The binding site on this RNA polymerase sigma factor from Aquimarina posed a mixed chemical problem. Its largely helical surface set aromatic and aliphatic side chains beside clusters of carboxylates, so a binder had to cover nonpolar patches while leaving nearby charges solvated or paired. Every effect on binding described here, like every structure, was computed rather than measured.

The target sequence, possibly a single domain of the protein, was: MSSFGDLFSIPDEKKSSIVLKEAKSLTDEELVERIKESKNQLLFGVLYERFSKKVYSKCYDFVKNEDEAEDLSQDIFMKLYTKLEGFQGRAKFSTWLYAFTYNFCINFLNRDKNKKLTSFSEKLKNKDYEIVSEELELDEDFFEIKLSKLEKALEMIAPEDKALLMLKYHDNIPVKELQTLFNINESALKMRLKRARIKAVKAHDKLT

The starting binder, a 112-residue nanobody, was: EVQLVESGGGLVQAGGSLRLSCVASGITSRLFYMAWYRQPPGNERDWVATIFGRFTYYADSVKGRFTVSRDNAKNTLYLQMNSLEPEDTATYYCWDQTRGIWGQGTLVTVSS

Predicted complex (target, then binder):
């Protein structure tokens, strides 16, 4: 594995400046393809600059601890460096990266709960297919929850449900893009979203 | 504008210790991919240590004696140098791989 390339050679600041300047105009997807083709670690640095604050912030939203969020975000970028080939271009890179980030956070939160670790994508396909009639009215209440109370309610539900709601409503990712990302049909995804919203409302109602 | 400023260099006796600092200013993201290089008098710049995420890497000549670390609350990279030898005499430079820039260097002189 030459994943670190020329870590030990002496860097050329002028050559690096030219590479970085050219890379700034690339879309995320173009940049990722360039990284895959060239294995240029300076180009990965551009990717890091674009996303590091957002990844850190998402980590913090899950772990609520600066030191843990820092460690987790660093681990995510280290893993990303080796997993970038897994990005197939089916969705926006940012969408793929945010799901990658949330999966990492979910696994971190579940590491000590004596649970079988199942990928976020796999859980979306297999879990909780029924909504009872009484719960349908609760779904409408989701959109009336004040932001500060929603944040507290999200801490009370399964991290997978929290991550799904954050992808849809915090990250503003369209259903169609999430369908492509998770390889799940529209009906199933909308049902998973509805179940997650209902769980958030129930959690909010307990905060009375 | 991003800048790296090294400090902590000076004159030290063989066997002594010194801690170098590299403060990054003008940055908008956390330090992730950083390295220390050194240039002995009259010689080429040589790699010393790298920090990449939470992993650290060292040149064979400094393993066990030098420790690279990072404090992102202060945007600072450190190089703790112990058991210094005259061969460690050099100007030490901080390199930020993420941003493609060098610091200005700090001189370390180890007397026998």
């Amino acid at each position: 594995m030459s994943s670190f390339g020329d870590l030990f050679s002496i860097p050329d600041e002028k050559k690096s400046s030219i590479v970085l300047k050219e890379a700034k105009s690339l879309t995320d997807e173009e940049l990722v393809e360039r990284i895959k083709e060239s294995k240029n670690q300076l180009l990965f640095g551009v990717l890091y600059e674009r996303f590091s604050k957002k990844v850190y912030s998402k980590c913090y939203d899950f772990v609520k601890n600066e030191d843990e969020a820092e460690d987790l975000s660093q681990d995510i970028f280290m893993k990303l460096y080796t997993k970038l080939e897994g990005f197939q271009g089916r969705a926006k890179f940012s969408t793929w990266l945010y799901a990658f980030t949330y999966n990492f956070c979910i696994n971190f939160l579940n590491r000590d709960k004596n649970k079988k670790l199942t990928s976020f994508s796999e859980k979306l396909k297999n879990k909780d297919y029924e909504i009872v009639s009484e719960e349908l009215e609760l779904d409408e209440d989701f959109f009336e929850i004040k932001l500060s109370k929603l944040e507290k309610a999200l801490e009370m539900i399964a991290p997978e449900d929290k991550a799904l709601l954050m992808l849809k409503y915090h990250d503003n990712i369209p259903v169609k893009e999430l369908q492509t990302l998770f390889n799940i049909n529209e009906s199933a995804l909308k049902m998973r979203l509805k179940r997650a919203r209902i769980k958030a409302v129930k959690a909010h109602d307990k905060l009375t | 504008e991003v800048q790296l400023v090294e400090s902590g260099g000076g004159l030290v006796q063989a066997g002594g210790s010194l801690r170098l600092s590299c403060v990054a200013s003008g940055i908008t993201s956390r330090l992730f991919y950083m390295a220390w290089y050194r240039q002995p008098p009259g010689n080429e710049r040589d790699w010393v240590a790298t920090i990449f995420g939470r992993f650290t890497y060292y040149a064979d000549s400094v393993k066990g004696r030098f420790t690279v670390s990072r404090d992102n609350a202060k945007n600072t990279l450190y190089l703790q140098m112990n058991s210094l030898e005259p061969e460690d005499t050099a100007t030490y430079y901080c390199w930020d791989q993420t941003r493609g820039i060098w610091g200005q260097g700090t001189l370390v002189t180890v007397s026998s």

Residues were numbered sequentially along each chain, not by an antibody scheme. Each mutant was made from the best design so far, termed the template.

T98V changed a threonine in the binder's third complementarity-determining region (CDR3) that lay against target Gly45, Tyr48 and Glu49. The substitution was predicted to leave the nanobody better able to bind. Valine kept the same neighbours, and exchanging a hydroxyl for a methyl group at nearly constant size probably made the side chain easier to bury against this helix. T98V entered the template.

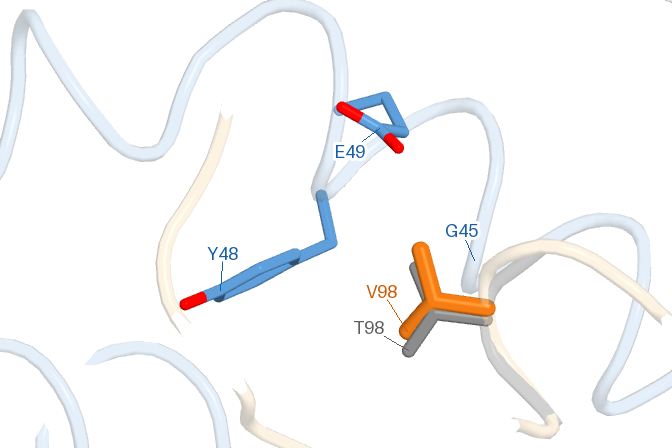
T98V is shown with target Gly45, Tyr48 and Glu49, with the old side chain in gray, the new one in orange and target residues in blue. Throughout, dashed lines are the polar contacts of just the one model drawn; a bond that most other predictions lack is treated as absent in the text.

V98I/I101D altered the new valine, still beside target Gly45, Tyr48 and Glu49, and CDR3 Ile101, which touched target Glu13. Predicted affinity fell sharply relative to the template. No reliable complex was obtained, so new contacts could not be assigned. Isoleucine may have crowded the helix, or aspartate may have repelled Glu13, but the effects were not separated.

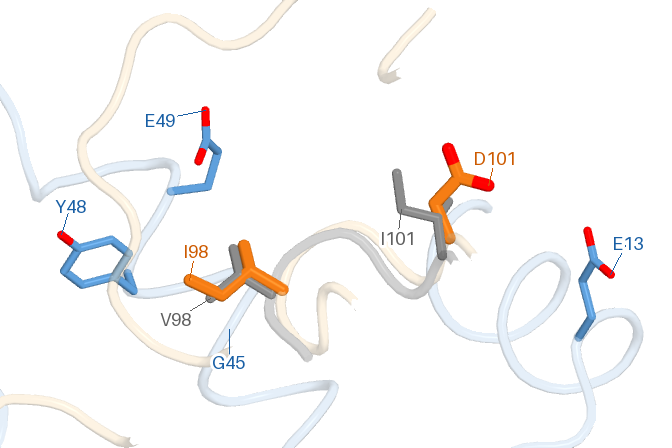
V98I/I101D is shown with target Glu13, Gly45, Tyr48 and Glu49.

Q97L replaced a CDR3 glutamine that only grazed target Gln41 and Leu42. With leucine in place, modelled binding was far weaker than for the template, and the nanobody could not be placed with confidence. The sparse contacts of the glutamine did not explain so large a loss, although its amide may have helped to shape the loop.

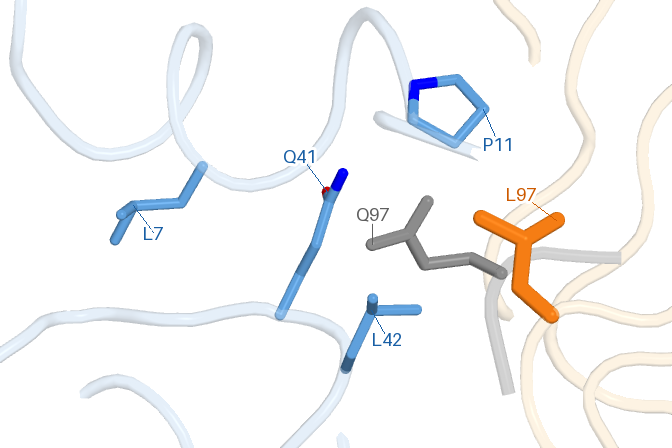
Q97L is shown with target Leu7, Pro11, Gln41 and Leu42.

G53A/Q97L combined the same substitution near target Gln41 and Leu42 with a change at CDR2 Gly53, which lay just within reach of target Gln74 and Met78. Following these substitutions, computed binding was greatly reduced, and the bound geometry was uncertain. Because Q97L alone had produced a large loss, nothing could be concluded about alanine at position 53.

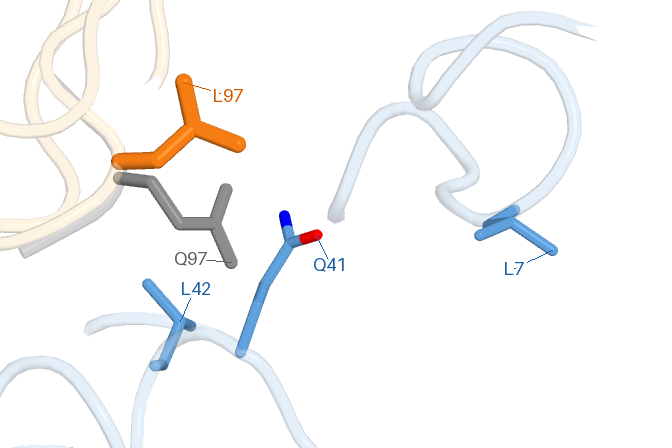
The Q97L substitution is shown with target Leu7, Gln41 and Leu42.

F52Y added a hydroxyl to a CDR2 ring that rested against target Phe4 and Met78. The mutant was expected to bind about as well as the template. Tyrosine retained the contact with Met78 but not with Phe4, and gained no hydrogen bond to the target. The hydroxyl thus appeared to be tolerated without benefit, and it was not carried forward.

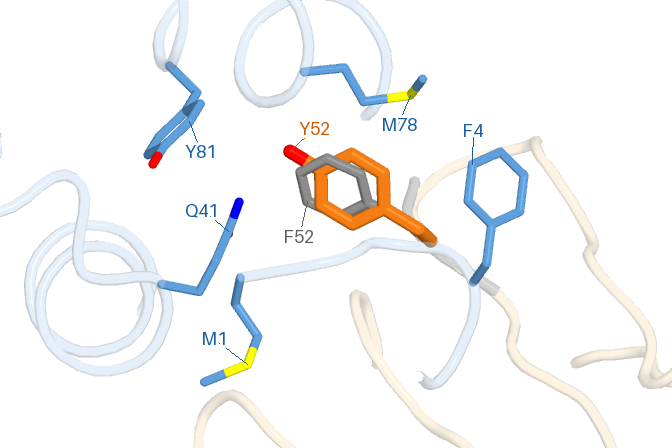
F52Y is shown with target Met1, Phe4, Gln41, Met78 and Tyr81.

W95A removed a CDR3 indole that contacted target Pro11 and Glu13. The substitution was predicted to leave the nanobody much less able to bind, and no dependable binding mode emerged. Aromatic rings stack well on proline, and a methyl group probably could not replace that surface or the support that tryptophan gave to the binder's own loop.

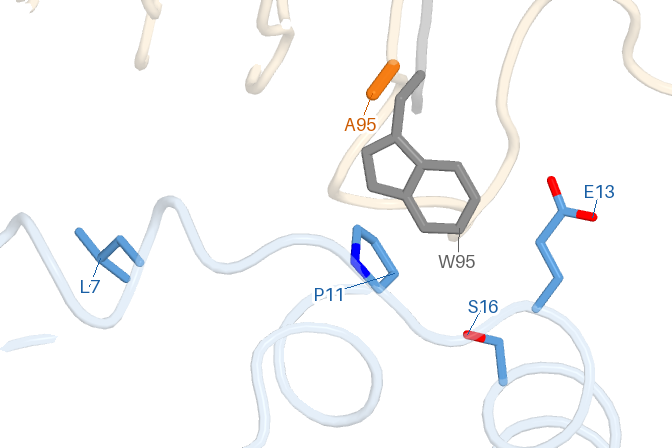
W95A is shown with target Leu7, Pro11, Glu13 and Ser16.

R54G deleted a CDR2 side chain that lay along target Asp71 and formed salt bridges with it and with Asp75. Computed affinity dropped far below that of the template, with no well-defined complex. Loss of charge pairing was the likely cause, although the flexibility of glycine may also have loosened the loop.

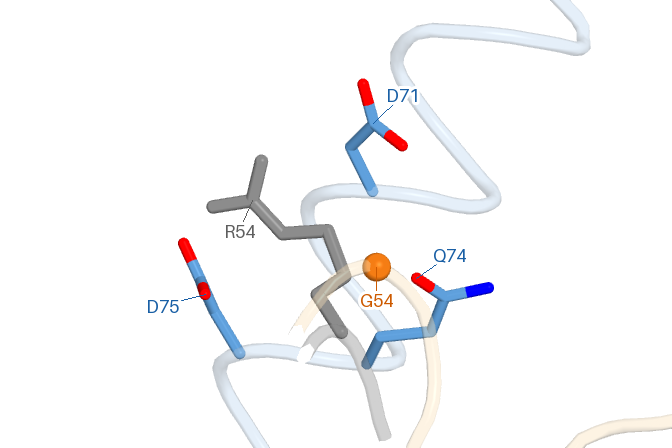
R54G is shown with target Asp71, Gln74 and Asp75.

F52L/Q97L changed the binder ring that met target Phe4 and Met78, together with the glutamine bordering target Gln41 and Leu42. With both leucines present, predicted binding was much weaker than for the template, and the interface could not be reliably described. Q97L again sufficed to account for the loss, which left open whether position 52 needed an aromatic ring.

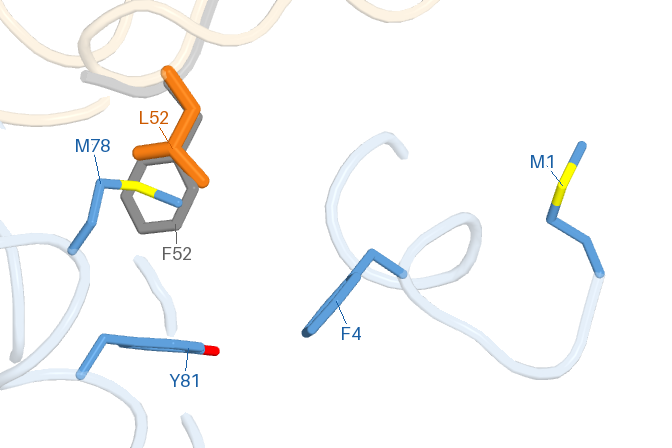
The F52L substitution is shown with target Met1, Phe4, Met78 and Tyr81.

Y33V/R99N replaced CDR1 Tyr33, which touched target Leu7 and Gln41 and hydrogen-bonded to the latter, and CDR3 Arg99, which formed a salt bridge with target Glu49. Following this pair of substitutions, modelled binding was severely reduced. No trustworthy arrangement of the chains was found. Valine lacks the reach of tyrosine and asparagine the charge of arginine, so either or both could have been responsible.

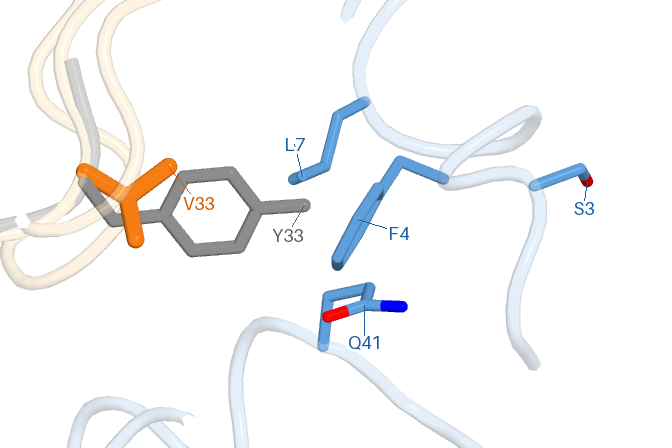
The Y33V substitution is shown with target Ser3, Phe4, Leu7 and Gln41.

R54S/G100Y altered the arginine paired with target Asp71 and Asp75, along with CDR3 Gly100, which brushed target Glu13, Ser16, Leu20 and Leu42. The mutant was expected to bind far less avidly than the template, and its placement was uncertain. Removal of the arginine could explain this, as it could for R54G, but tyrosine may also have been too bulky for position 100.

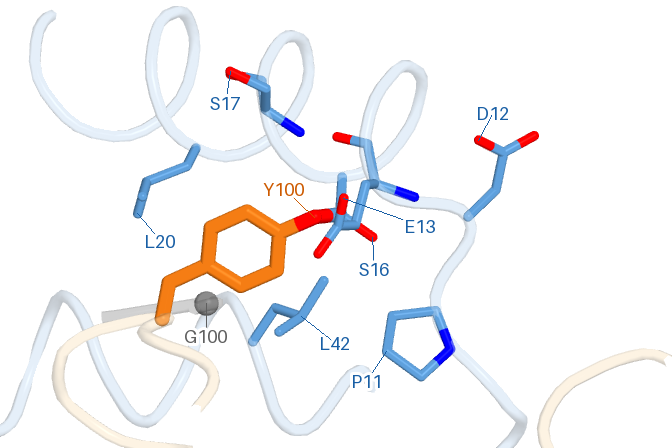
The G100Y substitution is shown with target residues including Glu13, Ser16, Leu20 and Leu42.

F32Q/R54W changed CDR1 Phe32, which sat among target Tyr48, Gln74, Phe77 and Met78, and again the arginine facing target Asp71 and Asp75. The pair was predicted to leave the nanobody far less able to bind, and gave no credible complex. A polar amide probably suited the largely nonpolar pocket poorly, and tryptophan could not form salt bridges, but their separate costs were unknown.

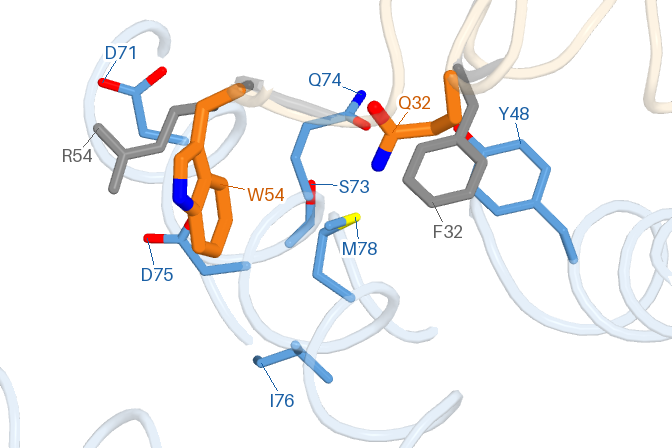
F32Q/R54W is shown superimposed on the template's pose, with target residues including Tyr48, Asp71, Gln74, Asp75 and Met78.

G100T replaced only the glycine that lightly touched target Glu13, Ser16, Leu20 and Leu42. Predicted affinity fell steeply relative to the template, and new contacts could not be established. A β-branched side chain may have been too wide for the gap or ill suited to the backbone conformation of the loop.

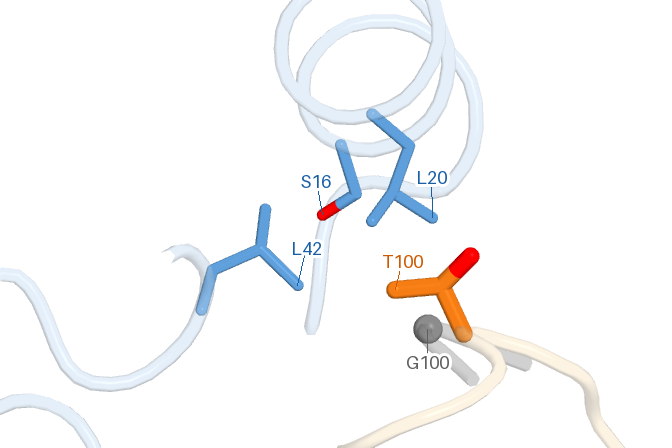
G100T is shown with target Ser16, Leu20 and Leu42.

Y33W enlarged the CDR1 aromatic residue that lay against target Leu7 and Gln41 and hydrogen-bonded to Gln41. With tryptophan in place, computed binding was stronger than for the template. The indole touched target Gln41 and Tyr81, giving up the hydrogen bond and the Leu7 contact. Elsewhere, binder Trp102 gained a backbone hydrogen bond with target Glu13, while binder Thr28, Arg30 and Tyr37 lost contacts with target Glu49, Tyr56 and Ile10, respectively. Aromatic packing that extended to Tyr81 may have outweighed these losses. Y33W joined T98V in the template.

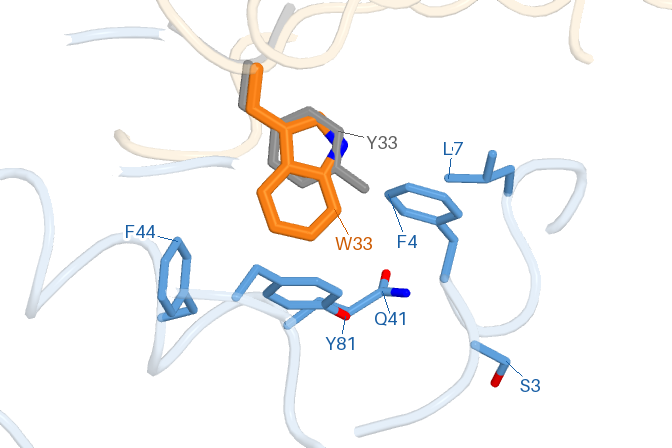
Y33W is shown with target Ser3, Phe4, Leu7, Gln41, Phe44 and Tyr81.

F32Y added a hydroxyl to the binder ring surrounded by target Tyr48, Gln74, Phe77 and Met78. Following this substitution, predicted binding was greatly reduced. Tyrosine kept the other neighbours but exchanged packing against Met78 for a hydrogen bond to its backbone. Binder Thr28 regained its hydrogen bond to target Glu49, and binder Trp102 lost the one with target Glu13. The new bond in the pocket probably did not repay the cost of desolvating and accommodating the hydroxyl.

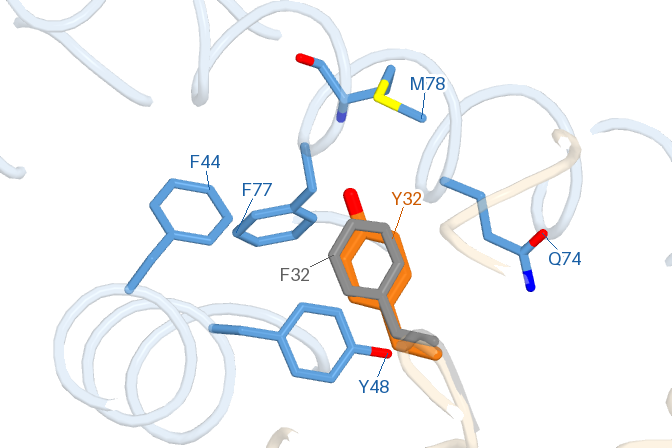
F32Y is shown with target Phe44, Tyr48, Gln74, Phe77 and Met78.

F32M exchanged the same ring, amid target Tyr48, Gln74, Phe77 and Met78, for a thioether chain. Modelled affinity fell relative to the template. Methionine reached all the same residues, and binder Trp33 and Tyr37 gained contacts with target Leu7 and Ile10, respectively, so the pattern of contacts did not explain the decline. A flexible chain may have filled this aromatic pocket less well than a rigid, flat ring.

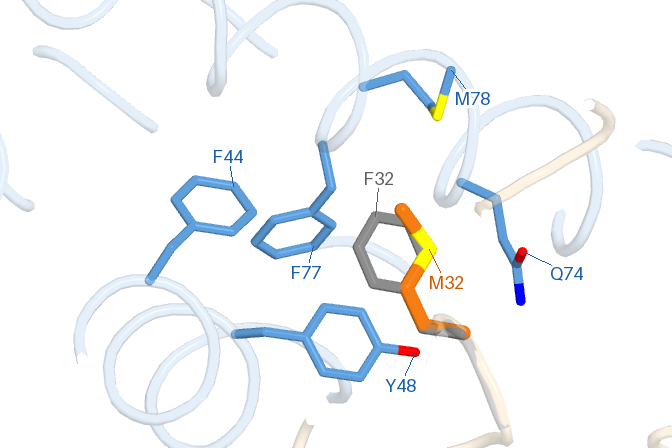
F32M is shown with target Phe44, Tyr48, Gln74, Phe77 and Met78.

F55K/G100A changed CDR2 Phe55, which rested on target Met78, and Gly100, which in this template skimmed target Glu13, Ser16 and Leu20. The mutant was expected to bind more avidly than the template. Lysine preserved the Met78 contact, presumably through its methylene groups, and alanine settled against Ser16 and Leu20. Binder Arg30 and Thr50 gained contacts with target Tyr56 and Leu7, respectively, while binder Ile101 lost contact with target Glu13. A methyl group may have filled a gap too small for threonine, and lysine may have suited the acidic helix nearby, but neither substitution was examined alone. Both were retained.

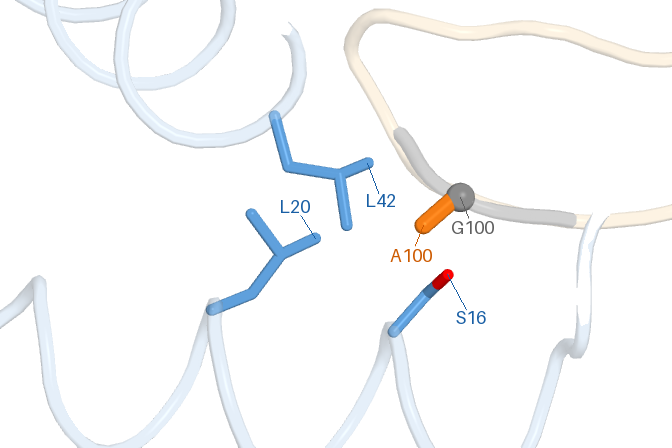
The G100A substitution is shown with target Ser16, Leu20 and Leu42.

The best design overall was Y33W/F55K/T98V/G100A, which was predicted to bind far better than the starting nanobody. In its confidently modelled interface, binder Trp33 contacted target Leu7, Gln41, Phe44 and Tyr81. Its sequence was: EVQLVESGGGLVQAGGSLRLSCVASGITSRLFWMAWYRQPPGNERDWVATIFGRKTYYADSVKGRFTVSRDNAKNTLYLQMNSLEPEDTATYYCWDQVRAIWGQGTLVTVSS

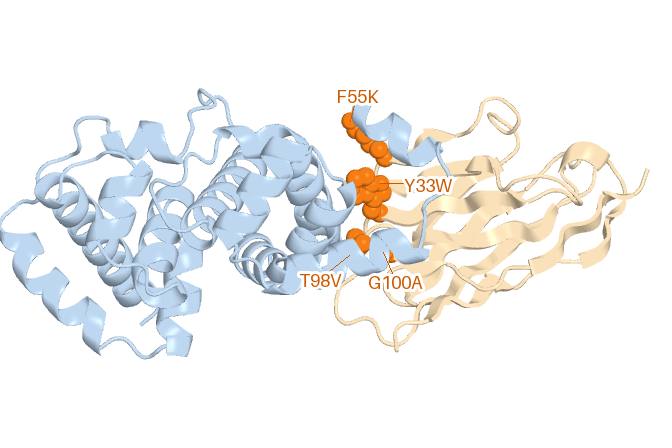
The whole final complex is shown with the target in pale blue, the binder in pale orange and the side chains that differ from the start as orange spheres.

Taken together, the predictions favored a binder with an aromatic center: phenylalanine at position 32, in the pocket formed by target Tyr48, Phe77 and Met78, and tryptophan at 33, reaching target Tyr81. They also favored binder Trp95 against target Pro11, binder Arg54 opposite target Asp71 and Asp75, and a compact nonpolar valine at 98. Position 52 accepted either phenylalanine or tyrosine, and binder Lys55 and Ala100 were supported only as a pair. The modelled interface further included salt bridges from binder Arg30 and Arg99 to target Glu70 and Glu49, respectively, and contacts from framework Tyr37, Trp47 and Trp102 to the target's N-terminal segment, although none of these was probed individually. The predictions disfavored a hydroxyl or flexible chain at binder position 32, removal of the side chain bulk or charge at 95 or 54, leucine in place of Gln97, and threonine at 100. The last two cases indicated that a residue with little target contact was not necessarily free to vary.